Target, an archaeal FAD/NAD(P)-binding domain-containing protein: MVESRKCQVLVVGAGPGGYVAGIRAAQLGLDTVIVEGDKAGGTCLIRGCIPSKAIIHAAERFENLRLHSEGGHMGLSVTGEPEVDMMALVSWKDSIVDRLNKGVEGLLKGAGAELVQGWAKFDGPKTCTVENDGEVVKIEAKKRDHRNWLQSHRPPIHAM

Starting design, an 81-residue minibinder: GPSLEIYPDDDNLIATFEDGDFSVVVILPNLGDDDDDDLTDRDFDLFRDIVRAAVAGNPDAPRLRREADRQVERLRREARR

The predicted pose of the binder on its target:
Amino acid sequence: MVESRKCQVLVVGAGPGGYVAGIRAAQLGLDTVIVEGDKAGGTCLIRGCIPSKAIIHAAERFENLRLHSEGGHMGLSVTGEPEVDMMALVSWKDSIVDRLNKGVEGLLKGAGAELVQGWAKFDGPKTCTVENDGEVVKIEAKKRDHRNWLQSHRPPIHAM
Amino acid sequence: GPSLEIYPDDDNLIATFEDGDFSVVVILPNLGDDDDDDLTDRDFDLFRDIVRAAVAGNPDAPRLRREADRQVERLRREARR
């Protein structure tokens, strides 16, 4: 039998809402587990609003270059037609996402939340099984033993 | 657009939040005493705080927060029946 990891709060999905919820739960002194199959920060950091904002920023910079190539703007000009290298753009966006993922991992650790990497499948209302590369972890949301809460308490981390 | 569902399941409080390509499921088990399965006002307050955090960064956060508050209060009232 796989030994279960017991917790007071289980968050499945570490996208922007998930990691913020996990941080908050841990700051409230709750034993918190977050499960994510992707990188910390989840789909939003990889495929959602953060990558979109990076692309929008690049698009705004490209438009500025185009204005300067059309005969100058504010006395600035560019020789030739502006171009974009889509592979370089994607690589730059990916580097931003990677930096943010590492930041999310740090925030979770600093708040005392546990990140479990893998894909979750619920076995019941309080339990899920997380699988990652053939390894299996069982997670169970469980009532807190009130006599042990003093040992799990930490001074509050400054709220963001 | 984004969707937020809040419901009880057994003695758990569950929130699912979906926005485009991602989803978040928050599960808060009943934190009551050993001999009492009832959810307390503190349980609902903690859950509300966590769900507010989950939706706070969304562009539609004001609406989602009001919806979260309303649904948590509905569940609190139902639990007192």
């Amino acid at each position: 039998m796989v030994e279960s990891r017991k917790c007071q709060v289980l968050v499945v999905g570490a996208g922007p809402g998930g990691y913020v919820a996990g941080i908050r739960a841990a700051q409230l002194g709750l034993d918190t587990v977050i499960v994510e199959g992707d990188k910390a920060g989840g789909t939003c950091l990889i495929r959602g609003c953060i990558p979109s904002k990076a692309i929008i920023h690049a698009a705004e910079r490209f438009e500025n270059l185009r204005l300067h190539s059309e005969g100058g703007h504010m006395g600035l000009s560019v020789t030739g037609e502006p171009e974009v290298d889509m592979m370089a753009l994607v690589s730059w966006k990916d580097s931003i996402v990677d930096r943010l993922n590492k930041g999310v991992e740090g925030l979770l650790k600093g708040a005392g939340a546990e990140l479990v990497q893998g894909w979750a499948k619920f076995d019941g209302p309080k339990t899920c099984t997380v699988e990652n590369d053939g390894e299996v972890v069982k997670i169970e949301a469980k009532k807190r033993d009130h006599r042990n809460w003093l040992q799990s308490h930490r001074p509050p981390i400054h709220a963001m | 657009g984004p969707s937020l569902e809040i419901y009880p399941d057994d003695d758990n409080l569950i929130a699912t939040f979906e926005d485009g390509d991602f989803s978040v499921v928050v599960i808060l088990p009943n934190l009551g005493d050993d001999d009492d399965d009832d959810l307390t006002d503190r349980d609902f307050d903690l859950f509300r705080d966590i769900v507010r955090a989950a939706v706070a960064g969304n562009p539609d956060a004001p609406r989602l927060r009001r919806e979260a508050d309303r649904q948590v209060e509905r569940l609190r009232r139902e639990a007192r029946r």

The site comprised a target strand running through L10, a helix spanning P16 to L28, and loops around P125 and K143. The starting binder paired its third strand with the target strand, making backbone hydrogen bonds from V25 and I27 to target V12 and L10. Its own helix lay against the target helix, and an acidic loop reached toward target K143. All structures and effects described here came from computational predictions, and none was measured.

The first candidate was I27V+D33E+G57L, and its predicted binding was enhanced. In the binder's third strand, V27 kept the backbone bond to target L10, while its shorter side chain packed against target K126 instead of L10 and F122. Loop residue 33 remained peripheral. L57 gave the loop after the helix a hydrophobic contact with target V20, which glycine had lacked, and binder R42 no longer sat near the like charge of target R144. Any of these could have helped, and all three mutations passed into the new parent.

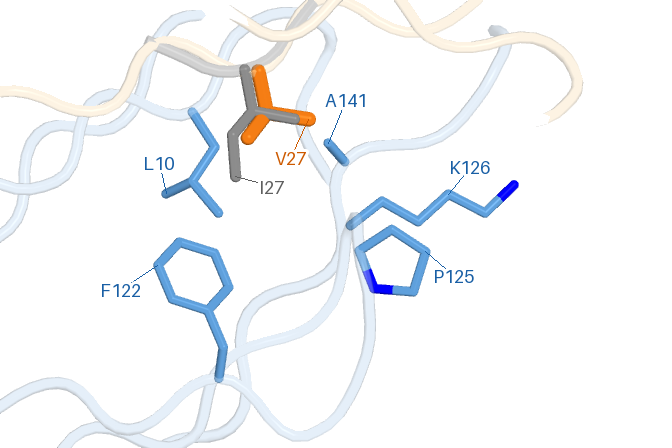
I27V with target L10, F122, K126 and A141, showing the old side chain in gray, the new one in orange and the target's residues in blue. Here and below, any dashes link polar atoms that lie close in one sampled model; the text follows the consensus of the predictions, so the two can differ.

For N12V, the computed result was tighter binding than the parent's. This position in the binder's second strand packed against target K126 both before and after. Valine favors strands and may suit the hydrocarbon stem of a lysine better than a polar amide does. Binder I50 also picked up target V9, while P29 lost target Q8. The mutation was kept.

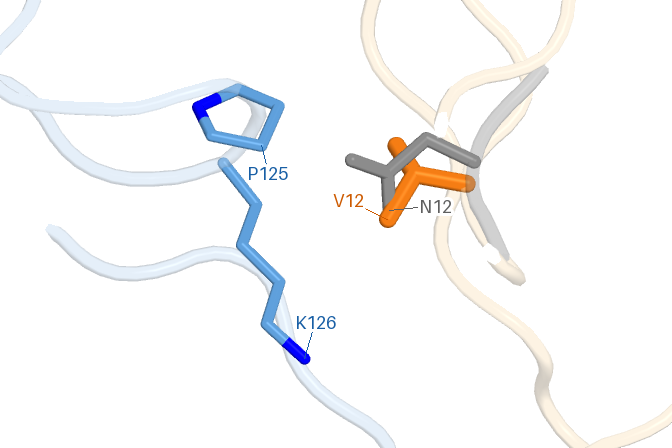
N12V beside target P125 and K126.

The predicted effect of N30Y on binding was essentially null. Asparagine and tyrosine alike only grazed target K143 from the binder's loop, so the ring apparently found little to cover. Gains elsewhere, including a salt bridge from binder D11 to target K126, came with lost packing along the binder helix. The parent was unchanged.

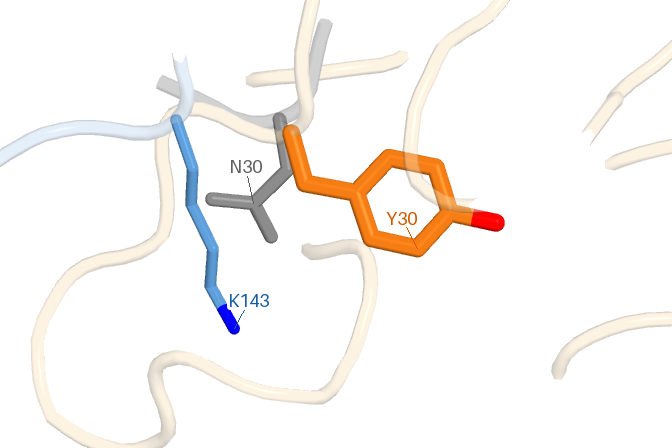
N30Y near target K143.

The A53L change was predicted to hurt binding badly. In the binder helix, leucine met the same target residues as alanine, V20 and R24, but binder V24, L31 and L46 lost contacts with target G17, Q8 and L28. The helices probably sat too close here to admit a larger side chain without disturbing other packing. Alanine stayed.

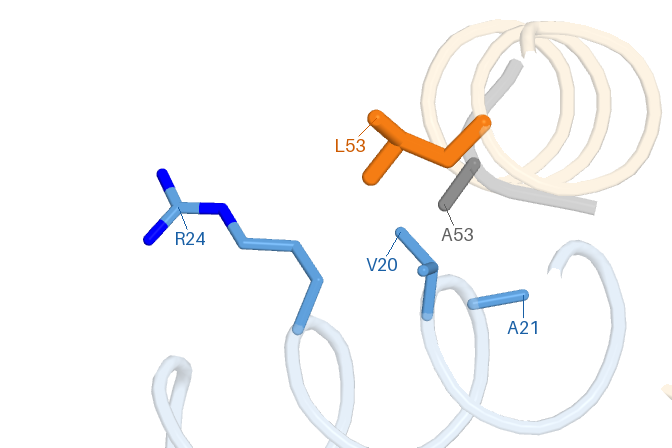
A53L with target V20, A21 and R24.

In terms of modelled binding, A54K was a large step backward from the parent. Alanine, also in the binder helix, had lightly touched target G17 and A21. Lysine pressed against both and against G18, the pose shifted, and binder V25 lost its backbone bond to target V12. Glycines leave a helix backbone exposed for close approach, and a long side chain likely pushed the binder away. It was discarded.

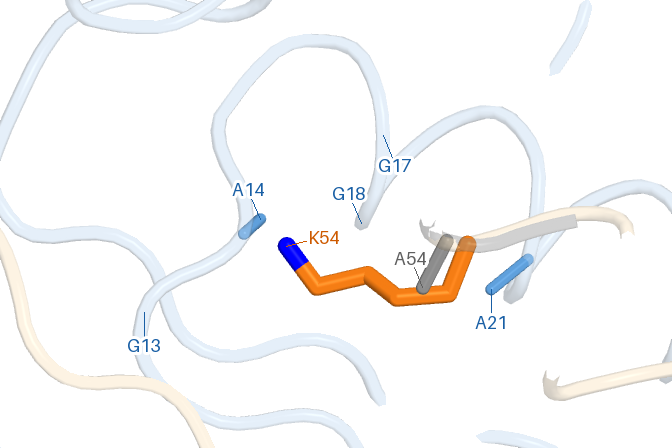
A54K with target G17, G18 and A21.

The next candidate, N30H+G32T+D37E+I50N, had greatly diminished predicted binding, and the binder could not be placed reliably. In the parent, loop residues N30 and G32 had skimmed target K143, D37 had formed salt bridges with target K143 and R147, and helix residue I50 had nestled among target V9, A21, A25 and L28. A polar amide in that hydrophobic patch was a plausible cause, although it was not tested alone. The set was dropped.

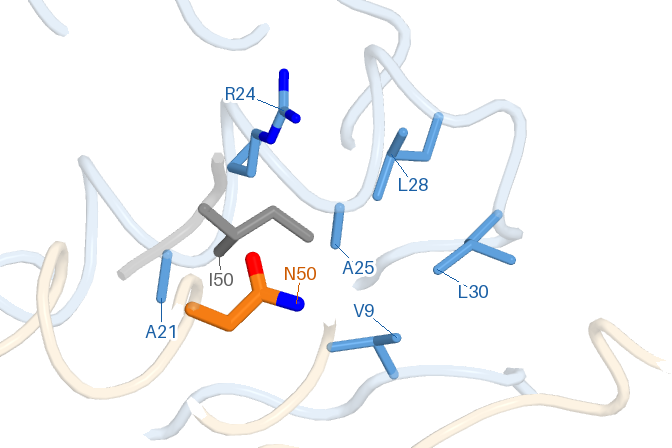
I50N with target V9, A21, A25 and L28.

Computed binding for D9E was about the same as the parent's. Both acids rested against target P125 from the binder's first strand, and the extra methylene found no charged partner. A new contact between binder F22 and target C44 brought no evident benefit, and D9 was retained.

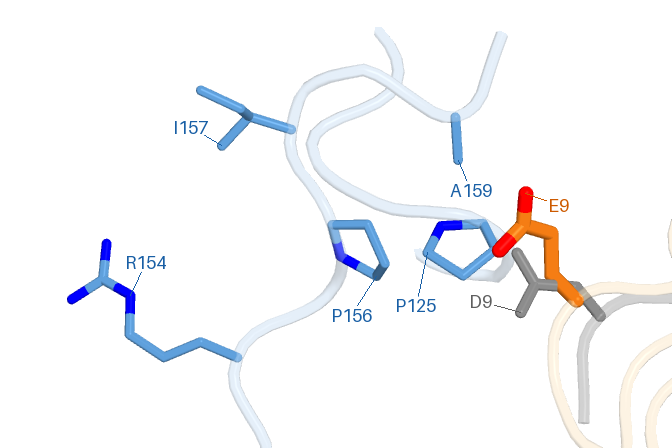
D9E beside target P125 and R154.

For I14L+L31M+E33K+D35L, the predicted effect was unfavorable. Binder strand residue 14 traded target P125 for P155, and loop residue 31 kept target Q8 but lost L30. Residue 33 had no lasting contact in either form, while L35 made a backbone hydrogen bond to target N148. Lost packing may have mattered, as may the removal of two acids near a basic stretch of the target. None of the four was kept.

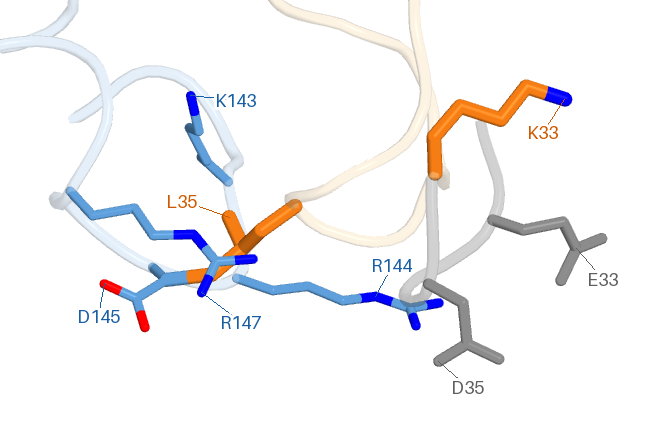
D35L and E33K with target K143, R144 and R147, the old binder superposed on the new pose.

The D34H+D49E+I50Y change hurt predicted binding severely and left no trustworthy pose. Binder D34 had been a marginal loop contact near target K143, whereas helix residue D49 had packed on target R24 and L28 and formed a salt bridge with R24. Glutamate preserved that charge, so the bulky tyrosine in place of I50 was the more obvious suspect, though the mutations were not separated. The parent stood.

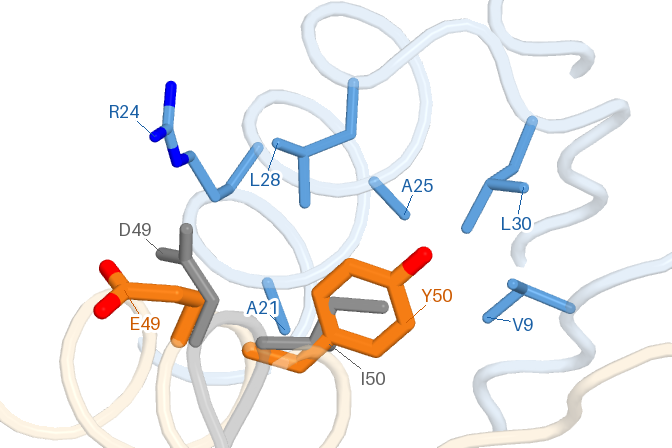
I50Y and D49E with target A21, R24, A25 and L28, the variant overlaid on the parent's pose.

In modelled binding, V27Y was neither a gain nor a loss. The binder's strand residue gave up its backbone bond to target L10 and its packing on F122 and K126, touching target V9 instead. In the shifted pose, binder D11 formed a salt bridge with target K126, and D21 reached target G15 and G42. These contacts may have offset the losses. Valine remained.

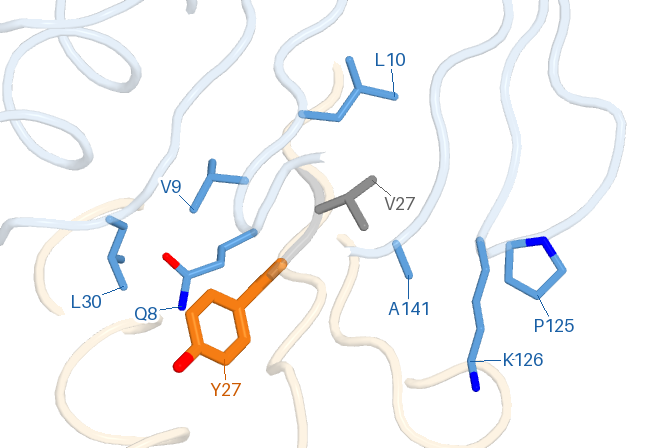
V27Y with target V9, L10 and K126.

With D34H+A54Y+L57M, predicted binding was diminished. H34 lost the binder loop's faint contacts around target K143, and M57 added target G17 to the P16 and V20 that leucine had covered. Y54 lay against target G17, G18 and A21. As with lysine there, the pose moved and binder V24 lost both target glycines, again suggesting crowding at position 54. The candidate was set aside.

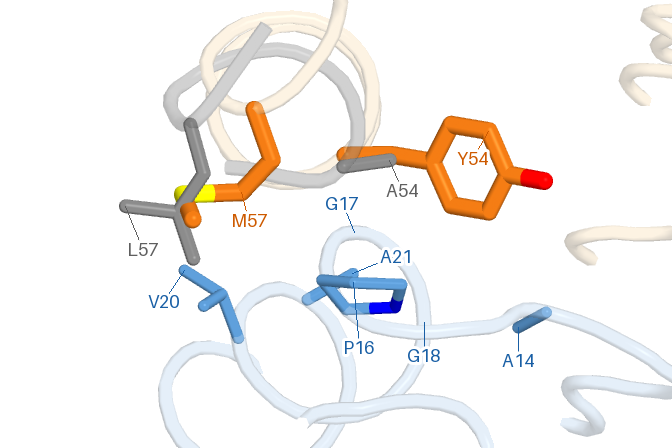
L57M and A54Y with target P16, G17, G18, V20 and A21.

D21P+V25T+P29A+A56S was computed to bind more tightly than the parent. Binder A29 kept proline's packing on target A141 and K142 and added both packing and a backbone hydrogen bond with target Q8. Proline has no backbone NH, so its removal plausibly let the strand pairing extend. T25, branched like valine, preserved the bond to target V12 and the packing on F122. P21 had no persistent contact, and S56 only brushed target V20. Binder D10 and D11 also gained salt bridges with target K126. No single mutation could be credited, and all four were carried forward.

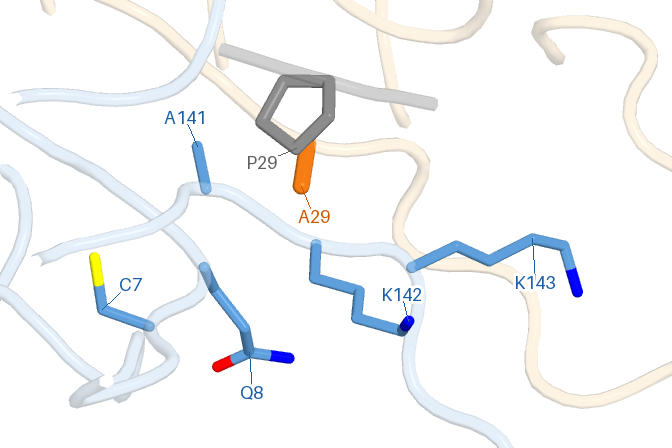
P29A with target Q8, A141 and K142.

The predicted effect of F22Q+L28P+G32K was unfavorable. In the binder's third strand, F22 had covered target A14 and G15, whereas glutamine made only glancing contacts nearby. P28 stayed at the margin of the interface but put a proline into the pairing strand, and K32 lost glycine's backbone bond to target K143. Each could have contributed, and the pose shifted. The parent was retained.

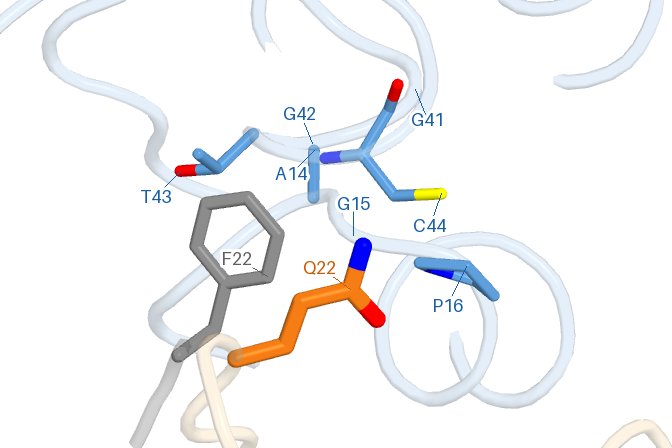
F22Q with target A14, G15, P16 and C44.

The I6L+L28K+G32N change was predicted to hurt binding. Binder position 6 stayed clear of the target, and N32 kept the backbone bond to target K143. Leucine at binder position 28 had made only light contacts, while lysine packed on target F122 and P125 and hydrogen-bonded to the backbones of L10, G124 and P125. However, the pose moved, and binder D10 lost its salt bridge to target K126 while F17 and D19 lost target G17. The new contacts apparently did not compensate, and the set was rejected.

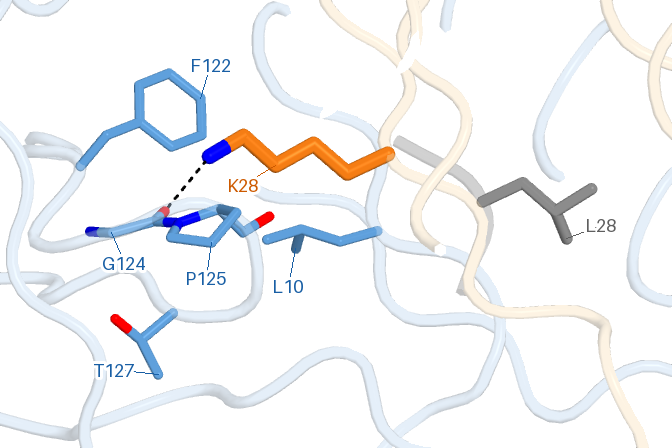
L28K with target L10, F122, G124 and P125, the old binder superposed on the new pose.

In terms of computed binding, A29L was a step back from the parent. Leucine kept the backbone bond to target Q8 and reached target C7 and K126 while giving up K142. Binder V27 lost target K126 and A141, and I14 lost target P125, suggesting that the larger side chain displaced its neighbors' packing. Alanine was kept.

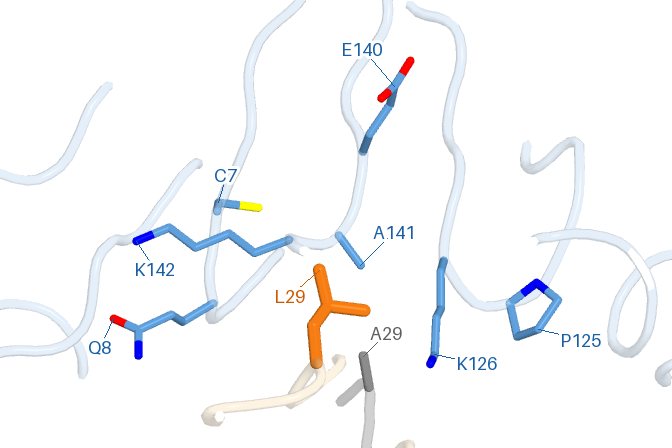
A29L with target C7, Q8, K126 and A141.

D19S left predicted binding largely unaffected. From the binder's second strand, serine hydrogen-bonded to the backbone of target G17 just as aspartate had, so the charge seemed dispensable. The acidic loop rearranged its contacts with target K143, and the parent stayed as it was.

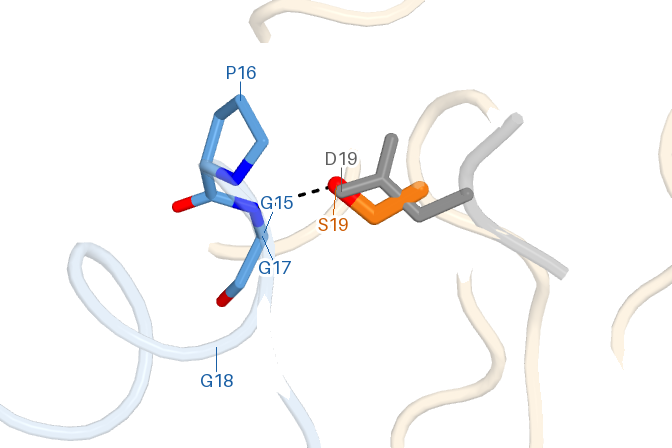
D19S beside target P16, G17 and G18.

Computed binding for L28H+D36E+I50W+S56M was far weaker. Binder H28 remained marginal, E36 made a backbone bond to target K143, and M56 packed on target V20. W50 spread over target V9, R24, A25, L28 and L30 but lost A21, which isoleucine had touched. Meanwhile binder F17 and D19 lost target G17, and F22 lost target A14. The large ring may have wedged the binder out of its fit, though it was not tested alone. Nothing was carried forward.

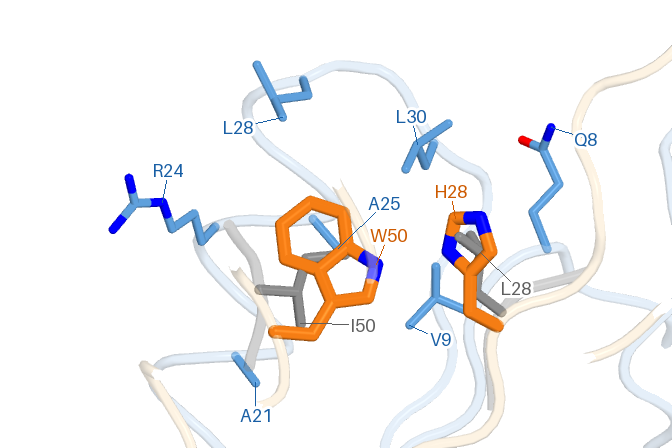
I50W and L28H with target Q8, V9, A21, A25 and L28.

The modelled effect of D35E on binding was about nil. Aspartate had grazed target K143, while glutamate rested against target H146 and neighboring binder D36 gained a backbone bond to target K143. The loop kept its charge and seemed to accommodate either acid. The mutation was not adopted.

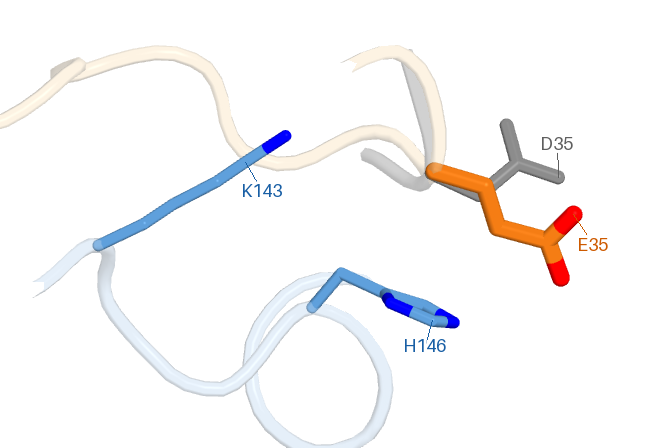
D35E near target K143 and H146.

The best design overall carried N12V+D21P+V25T+I27V+P29A+D33E+A56S+G57L. It was predicted to bind far better than the start, with a confidently modelled interface.

Final design: GPSLEIYPDDDVLIATFEDGPFSVTVVLANLGEDDDDDLTDRDFDLFRDIVRAAVSLNPDAPRLRREADRQVERLRREARR

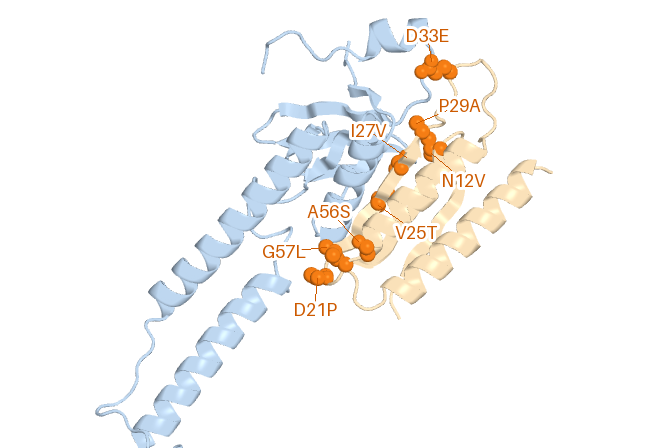
The whole final complex, with the target in pale blue, the binder in pale orange and the side chains that differ from the start as orange spheres.

The predictions favored a binder that paired along the target strand, with backbone bonds from binder positions 25, 27 and 29 to target V12, L10 and Q8. Compact side chains suited this edge: threonine or valine at 25, valine at 27 and alanine at 29. Leucine at 29 was disfavored, and tyrosine at 27 moved the pose for no gain. Around target K126, the favored arrangement was valine at binder position 12 with acids at 10 and 11. Binder F22 covered target A14 and G15, and either aspartate or serine at 19 could bond to target G17.

Against the target helix, the predictions favored a close fit, with binder L46 and I50 on the hydrophobic patch around target L28, D49 paired with target R24, and alanines at 53 and 54. Enlarging either alanine was strongly disfavored. Every candidate that replaced I50, whether with a polar or an aromatic residue, also fared far worse, though each carried other mutations. The binder loop facing target K143 tolerated N30Y and D35E and stayed acidic in the best design. The main thing to avoid was added bulk at the helix contact, where new local contacts repeatedly came at the expense of those elsewhere.